# Minibinder mutations against a bacterial 2Fe-2S ferredoxin-type protein

The target was a bacterial 2Fe-2S ferredoxin-type domain-containing protein.

Target sequence: MPLISFKKNRTPLSVEPGANLMKALLDGGLPVASSCGGDGVCAKCKIQILEGEQNLSPANETEKFLKESKGIPAGQRISCQCEVLGDITVDTTYW

Starting binder sequence: SNMTKKIIKKIIKKIIIEIIKEFLKKLSPDESQDPPPTTPTPTDQIEHAAIRAALKFMKAIDKAL

Co-folded model of the target and the binder:
């Protein structure tokens, strides 16, 4: 079972392989910024991937478009467009 | 050829991305650090519509070429 770990002292979340990252964080009680509700149009759900980015699904065409058009820096992923396939460590400024 | 179509697709997609980047720059430079309410602002609604249209157009290009 993939494990979502955090930079701060928080209990890691255990998820099913292929779980949506944004949904997993919300279900785990963490706030995730959004104005589109995970429809893949706002990019506000961007999350810093500290470790294990290779364990997320590769960026799909929607995520590639959003990262380019919104200027999302390397090391961040758009959580509503990510599937968790293995262990990751994540953070954001408002956790 | 298949290579020519692939190049044309890339060029068109880059043009769409540049158009959207310029449009978004003019709408809203401000970015909140706190999680916003789930209700989109009027500016968010305009941005969402533009981005949805661009994504739909990019999918149509992939299908046509």
């Amino acid at each position: 079972m993939p494990l979502i770990s955090f930079k701060k002292n928080r209990t890691p979340l255990s998820v099913e392989p292929g779980a949506n990252l944004m949904k997993a964080l919300l279900d785990g009680g963490l706030p995730v910024a959004s104005s589109c509700g995970g429809d893949g149009v706002c990019a506000k759900c961007k999350i810093q991937i500290l470790e294990g980015e290779q364990n997320l699904s590769p960026a799909n065409e929607t995520e590639k478009f959003l990262k380019e058009s919104k200027g999302i820096p390397a090391g961040q992923r758009i959580s509503c467009q990510c599937e968790v396939l293995g262990d990751i460590t994540v953070d954001t400024t408002y956790w | 050829s298949n290579m020519t179509k692939k190049i044309i697709k890339k060029i068109i997609k880059k043009i769409i991305i540049e158009i959207i980047k310029e449009f978004l720059k003019k709408l809203s430079p401000d970015e909140s650090q706190d999680p916003p309410p789930t209700t989109p602002t009027p500016t968010d609604q305009i941005e969402h519509a533009a981005i949805r249209a661009a994504l739909k157009f990019m999918k149509a290009i992939d299908k046509a070429l």

All structures and binding outcomes described here came from computation, not from experiments.

## Round 1: I20->V and P35->K

Predicted binding was unchanged by I20->V and P35->K, and the starting design remained the template, the best design so far. In binder helix 1, the smaller valine still lay against target F65. In the binder loop, P35 had rested on target Y94, whereas lysine only grazed A33 and Y94. Binder D34 gained a salt bridge to target K46, and binder T38 a backbone hydrogen bond to target S34, possibly offsetting the lost packing.

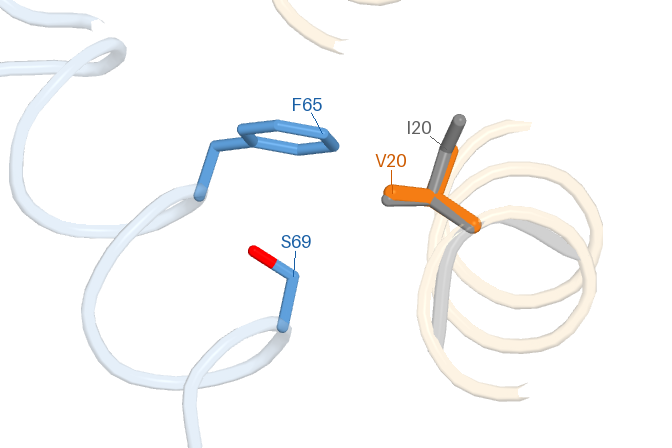
Binder I20->V beside target F65 and S69, with the old side chain in gray, the new one in orange and target residues in blue. Here and below, any dashes link polar atoms that lie close in one sampled model; a bond that most other predictions lack is treated as absent in the text.

## Round 2: I17->T and L55->I

With I17->T and L55->I, predicted affinity stayed about level, and the template was retained. Threonine in helix 1, branched like isoleucine but smaller and polar, kept the contacts with target F65 and E68. In helix 2, position 55 held on to target F65 but no longer reached T62. Binder L24 picked up target S69, while binder P35 and D44 lost their packing against target Y94 and S35, respectively.

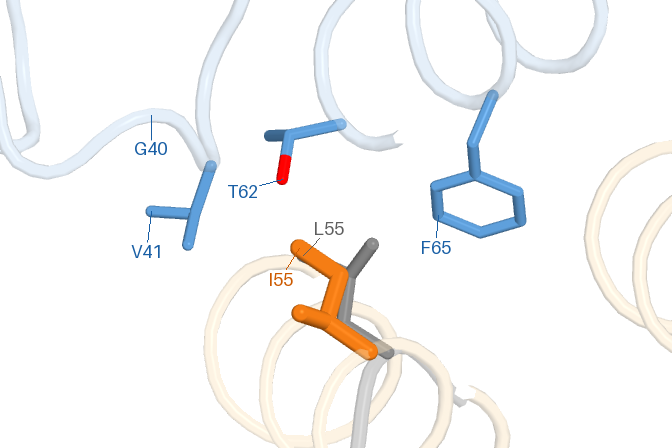
Binder L55->I with target G40, V41, T62 and F65.

## Round 3: I16->W and R52->H

The design carrying I16->W and R52->H was predicted to bind worse and was dropped. I16 in helix 1 had only brushed target F65, and tryptophan found no lasting contact. In helix 2, histidine kept the packing of R52 against target V41 but lost its salt bridge to target D39. Histidine is shorter and mostly neutral, which may explain the decline, although the mutations were not separated.

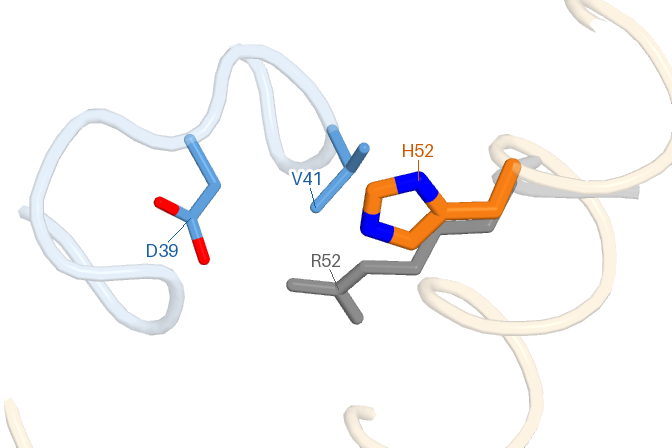
Binder R52->H with target D39 and V41.

## Round 4: E31->K and H48->E

E31->K and H48->E left predicted binding unchanged, so neither was kept. Binder loop position 31 had no stable target contact with either charge. In helix 2, glutamate reproduced the role of histidine, hydrogen bonding to target S35 and fitting against S35, C36, V41 and C42. Elsewhere, binder P35 came away from target Y94.

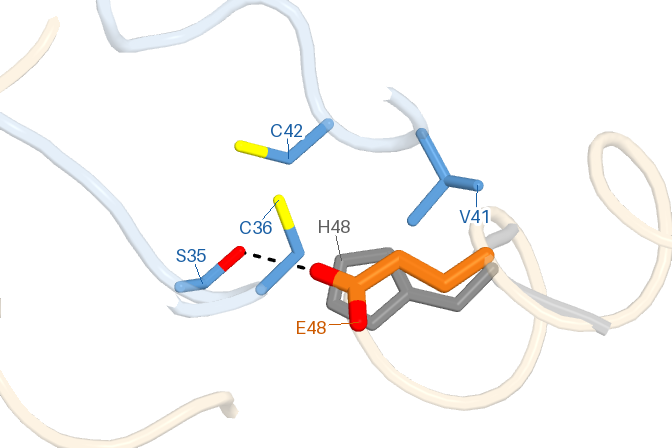
Binder H48->E with target S35, C36, V41 and C42.

## Round 5: I17->V and L55->Q

The binder was predicted to bind about equally well with I17->V and L55->Q, and the template stood. Valine preserved the helix 1 contacts with target F65 and E68. Glutamine stayed against target F65, gave up T62 and used its amide to hydrogen bond to the backbone of target G40. That polar contact may have compensated for the lost packing.

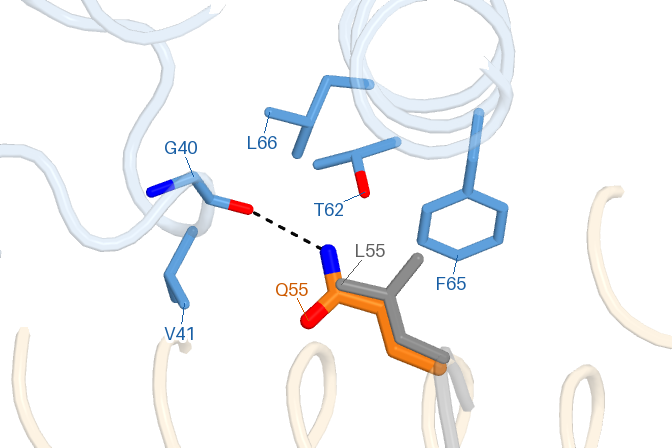
Binder L55->Q with target G40, V41, T62, F65 and L66.

## Round 6: E31->M and P37->D

Predicted affinity held steady after the loop mutations E31->M and P37->D, which were not adopted. Methionine, like the glutamate before it, had no consistent partner on the target. P37 had skimmed target S34, and aspartate only skimmed S34 and S35. Binder P36 gained target P31 as binder P35 lost target Y94.

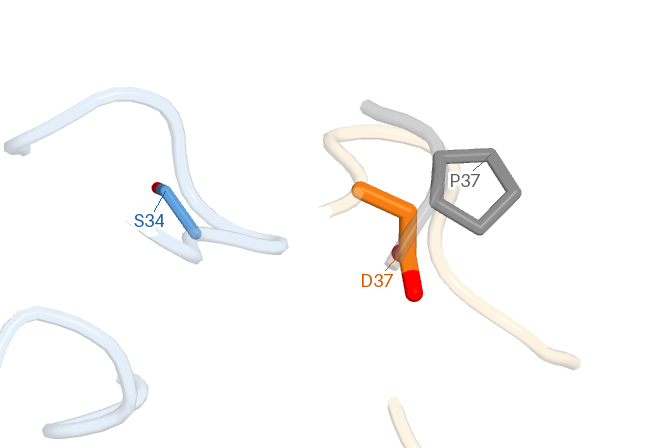
Binder P37->D near target S34.

## Round 7: P35->L and H48->E

Combining P35->L with H48->E improved predicted binding, and this design became the template. Leucine lost the contact proline had made with target Y94, while glutamate again kept the hydrogen bond to target S35 and the surrounding packing. Further along the binder loop, P37 formed a backbone hydrogen bond with target S34, and P40 settled against target S35. Since H48->E had brought no gain alongside E31->K, a loop rearrangement following the loss of proline was a plausible cause, though P35->L was never tested alone.

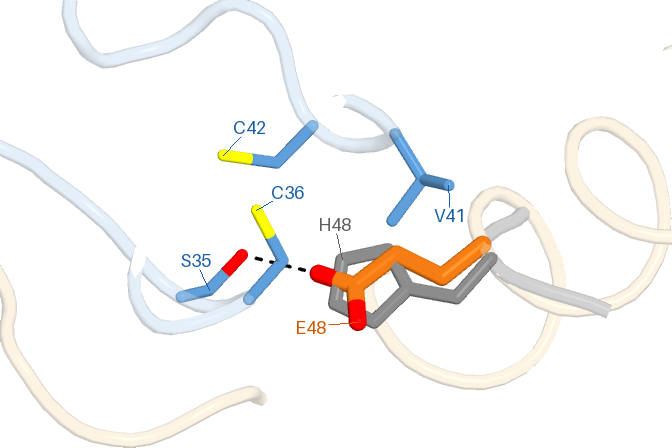
Binder H48->E among target S35, C36, V41 and C42.

## Round 8: D44->E and I51->L

Predicted binding was weaker with D44->E and I51->L in helix 2, and both were discarded. The longer acid at position 44 kept the salt bridge to target K44. I51 had touched target V41, F65 and L66, but leucine missed L66, suggesting that branching mattered in this hydrophobic patch. Binder L24 also lost target K70, and binder E48 lost target C36. Either mutation could have been responsible.

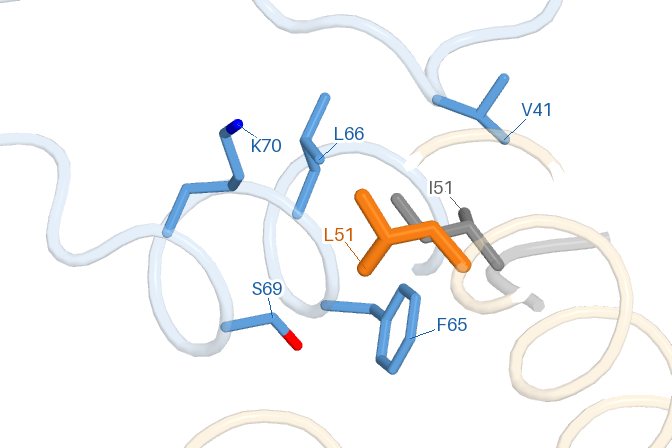
Binder I51->L with target V41, F65, L66, S69 and K70.

## Round 9: P37->G

On its own, P37->G increased predicted affinity and was carried forward. Proline had contacted target K44 and made the backbone hydrogen bond to S34, whereas glycine had no persistent contact. However, binder D34 now lay against target K44 and formed a salt bridge with K46, and binder L35 reached target Y94. The flexibility of glycine probably let these loop neighbours find better positions.

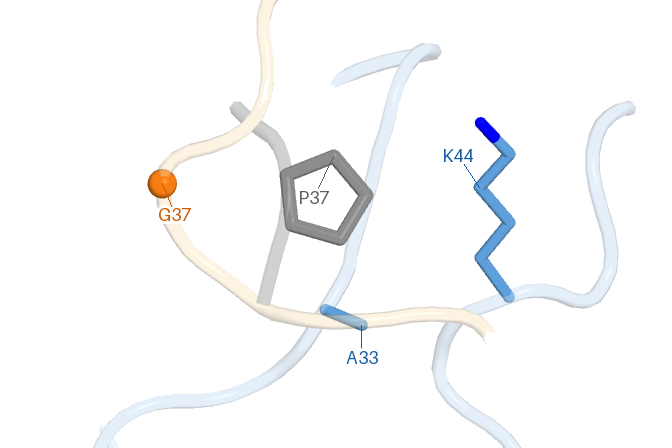
Binder P37->G with target A33 and K44.

## Round 10: E48->N

E48->N made no appreciable difference to predicted binding, so the template kept glutamate. Asparagine hydrogen bonded to target S35, including its backbone, and still touched V41, but no longer packed against S35, C36 or C42. Binder I51 also lost target L66. A negative charge therefore seemed unnecessary at position 48, where added hydrogen bonding may have made up for a shorter reach.

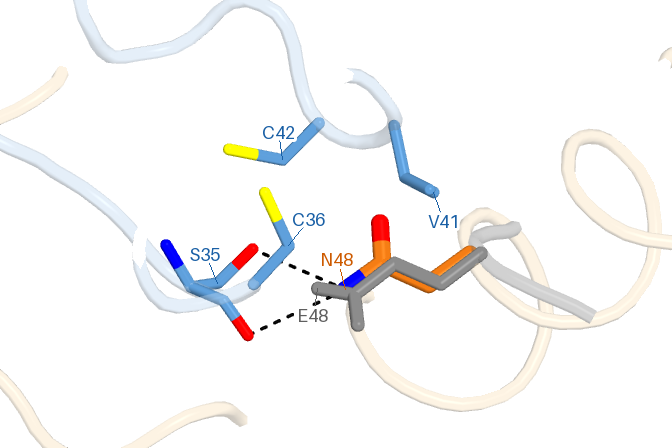
Binder E48->N with target S35, C36, V41 and C42.

## Round 11: D44->H and E48->M

Together, D44->H and E48->M reduced predicted binding and were rejected. Histidine exchanged the salt bridge with target K44 for simple packing and a hydrogen bond to target S35. Methionine lay against target S35, V41 and C42 but lacked the hydrogen bond glutamate had made to S35. Losing either polar interaction could have accounted for the result.

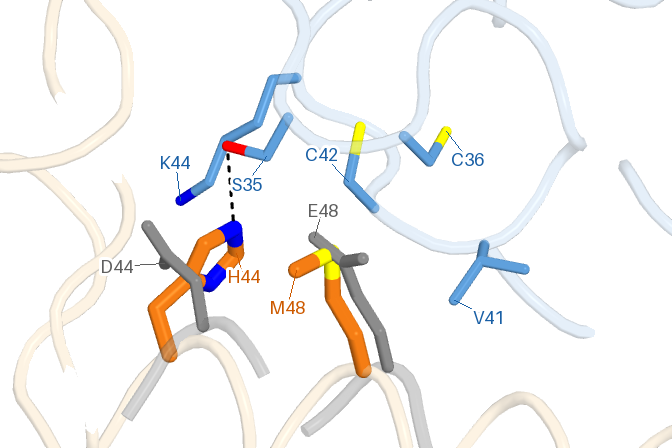
Binder E48->M and D44->H with target S35, C36, V41, C42 and K44.

## Round 12: R52->I

Predicted affinity decreased with the single mutation R52->I, and arginine stayed. Isoleucine still covered target V41, but both the packing and the salt bridge with target D39 disappeared. Nearby, binder E48 lost its packing against target S35 and C36. Hydrophobic contact with V41 apparently could not replace a long, positive side chain reaching D39.

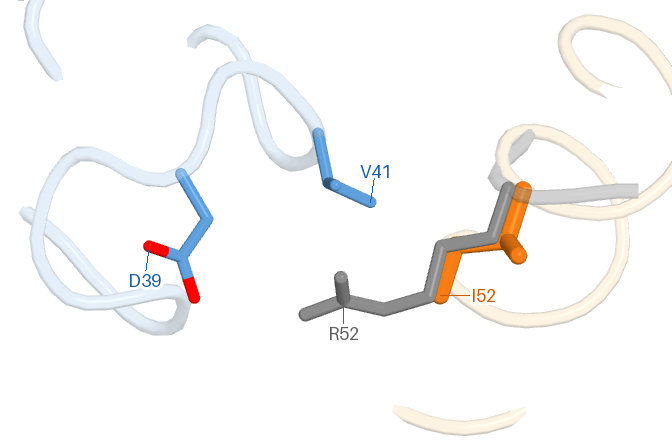
Binder R52->I with target D39 and V41.

## Round 13: Q33->T and P36->M

The loop mutations Q33->T and P36->M gave weaker predicted binding and were not kept. The shorter threonine lost the hydrogen bond from Q33 to target T93. Methionine retained the contacts of proline with target P31, A33 and Y94 and added V32, but binder D34 let go of target K44 and K46. The extra packing seemed not to repay these losses, though the share of each mutation was unresolved.

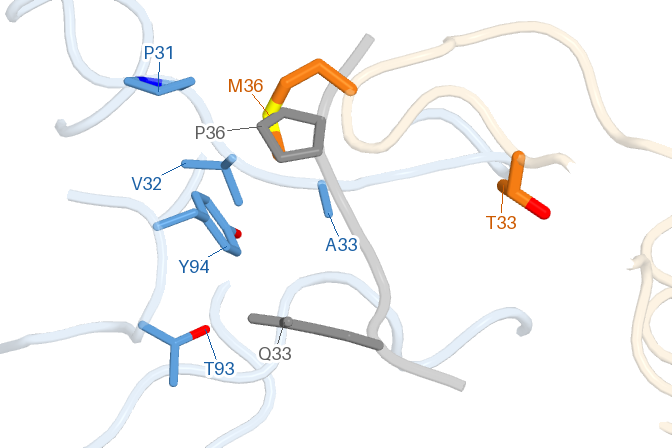
Binder P36->M and Q33->T with target P31, V32, A33, T93 and Y94.

## Round 14: K13->Q and R52->K

With K13->Q and R52->K, the binder was predicted to bind worse, leaving the template as it was. In this template, K13 in helix 1 made only marginal contact with target E61, and glutamine made none that lasted. Lysine at position 52 touched target V41 but, despite its charge, did not pair with D39. Read with round 12, this suggested that the reach or guanidinium group of arginine mattered, although K13->Q may have contributed.

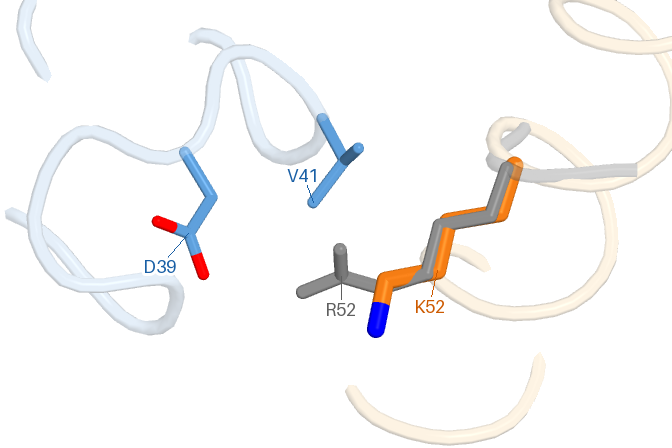
Binder R52->K with target D39 and V41.

## Round 15: I17->T and T39->K

Predicted binding was stronger with I17->T and T39->K, and both entered the template. Threonine sat against target F65 and E68 as isoleucine had, and binder loop position 39 had no steady partner before or after. Binder K21 lost target E68, and binder E48 lost target C36. The contacts did not explain the gain, and I17->T had brought none when paired with L55->I.

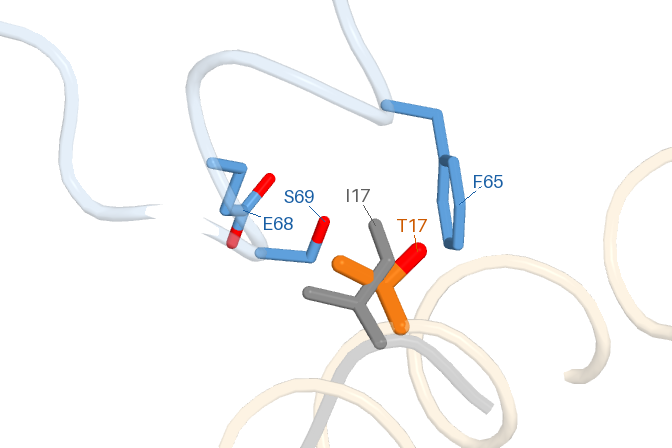
Binder I17->T with target F65, E68 and S69.

## Round 16: E47->Y and L55->V

Predicted affinity decreased sharply with E47->Y and L55->V in helix 2, and the pair was dropped. Tyrosine leaned on target C42 and K70 but could not replace the salt bridge from glutamate to K70. The shorter valine kept target F65 and lost T62. Binder I20 also left target F65, and binder Q33 lost its hydrogen bond to target T93. Losing T62 had been tolerated in rounds 2 and 5, making the missing salt bridge the likelier cause.

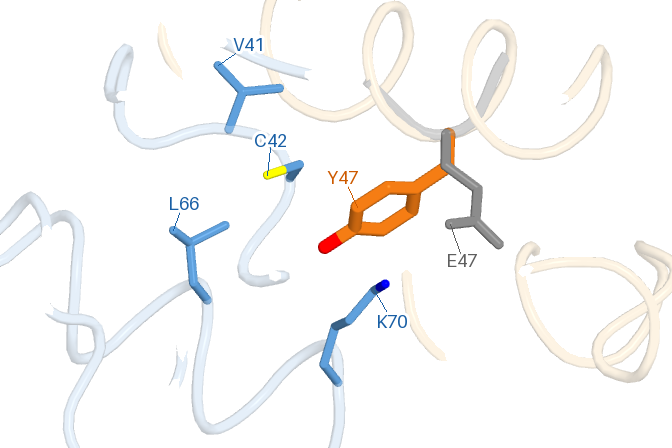
Binder E47->Y with target V41, C42, L66 and K70.

## Round 17: E47->A

E47->A alone greatly reduced predicted binding and was not adopted. Alanine removed the salt bridge to target K70, and the binder shifted on the target. In helix 1, K14 lost its salt bridge to target E68, and T17 also left that residue. New contacts, including binder L24 with target L66 and binder L27 with target C42, did not compensate. Binder E47 thus appeared to help hold the whole binder in place.

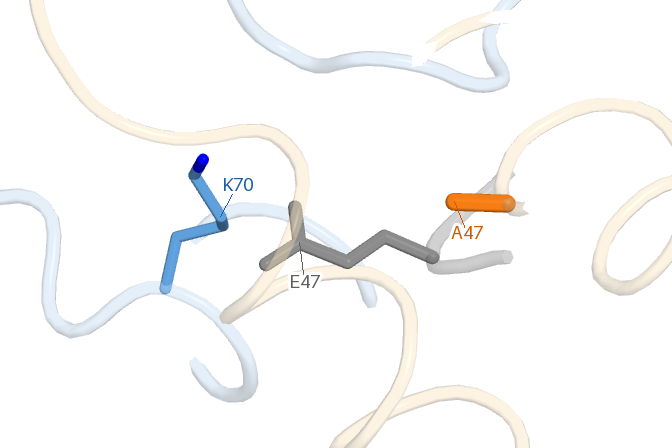
Binder E47->A with target K70.

## Round 18: E47->F and R52->L

The design with E47->F and R52->L was predicted to bind far worse and was discarded. Hydrophobic side chains replaced the charged residues that had paired with target K70 and D39. The binder could not be placed reliably on the target, so no new contacts could be assigned. The result agreed with the separate losses of these salt bridges in rounds 12 and 17.

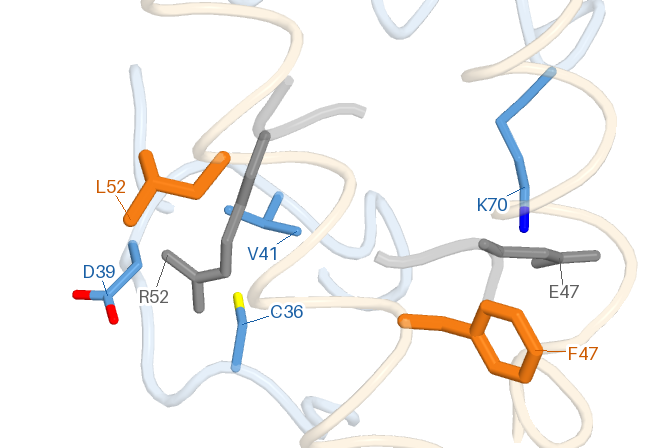
Binder R52->L and E47->F with target C36, D39, V41 and K70.

## The final design

The best design came from round 15 and carried I17->T, P35->L, P37->G, T39->K and H48->E. It was predicted to bind far better than the starting binder, with a confidently modelled interface.

Final binder sequence: SNMTKKIIKKIIKKIITEIIKEFLKKLSPDESQDLPGTKPTPTDQIEEAAIRAALKFMKAIDKAL

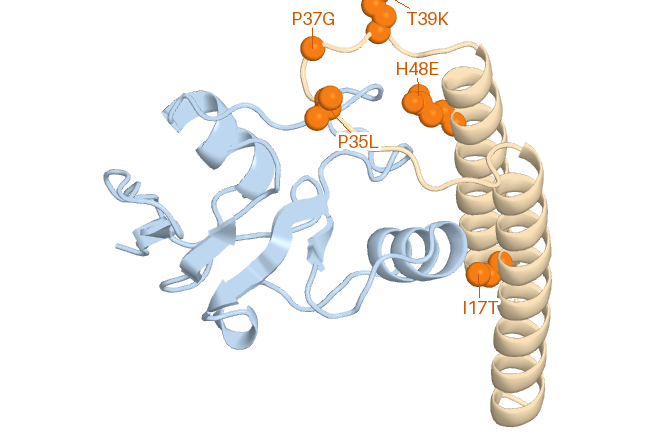
The final complex, with the target in pale blue, the binder in pale orange and side chains that differ from the start as orange spheres.

## What the predictions favored

The predictions favored hydrophobic packing flanked by salt bridges. Binder T17, I20, I51, A54, L55 and M58 gathered around target F65, with I51 also reaching V41 and L66. Smaller side chains were tolerated at positions 17 and 20, as were isoleucine and glutamine at 55. The clearest preferences were glutamate at 47 for target K70 and arginine at 52 for target D39. Binder K14, D34 and D44 added salt bridges to target E68, K46 and K44, respectively, and position 48 suited a polar side chain that hydrogen bonded to target S35.

In the binder loop, the favored arrangement had glycine at 37, Q33 bonded to target T93, and L35 and P36 against target Y94. The predictions argued most directly against removing the charge at 47 or replacing R52, even with lysine. They also disfavored the pairs D44->E with I51->L, D44->H with E48->M, and Q33->T with P36->M.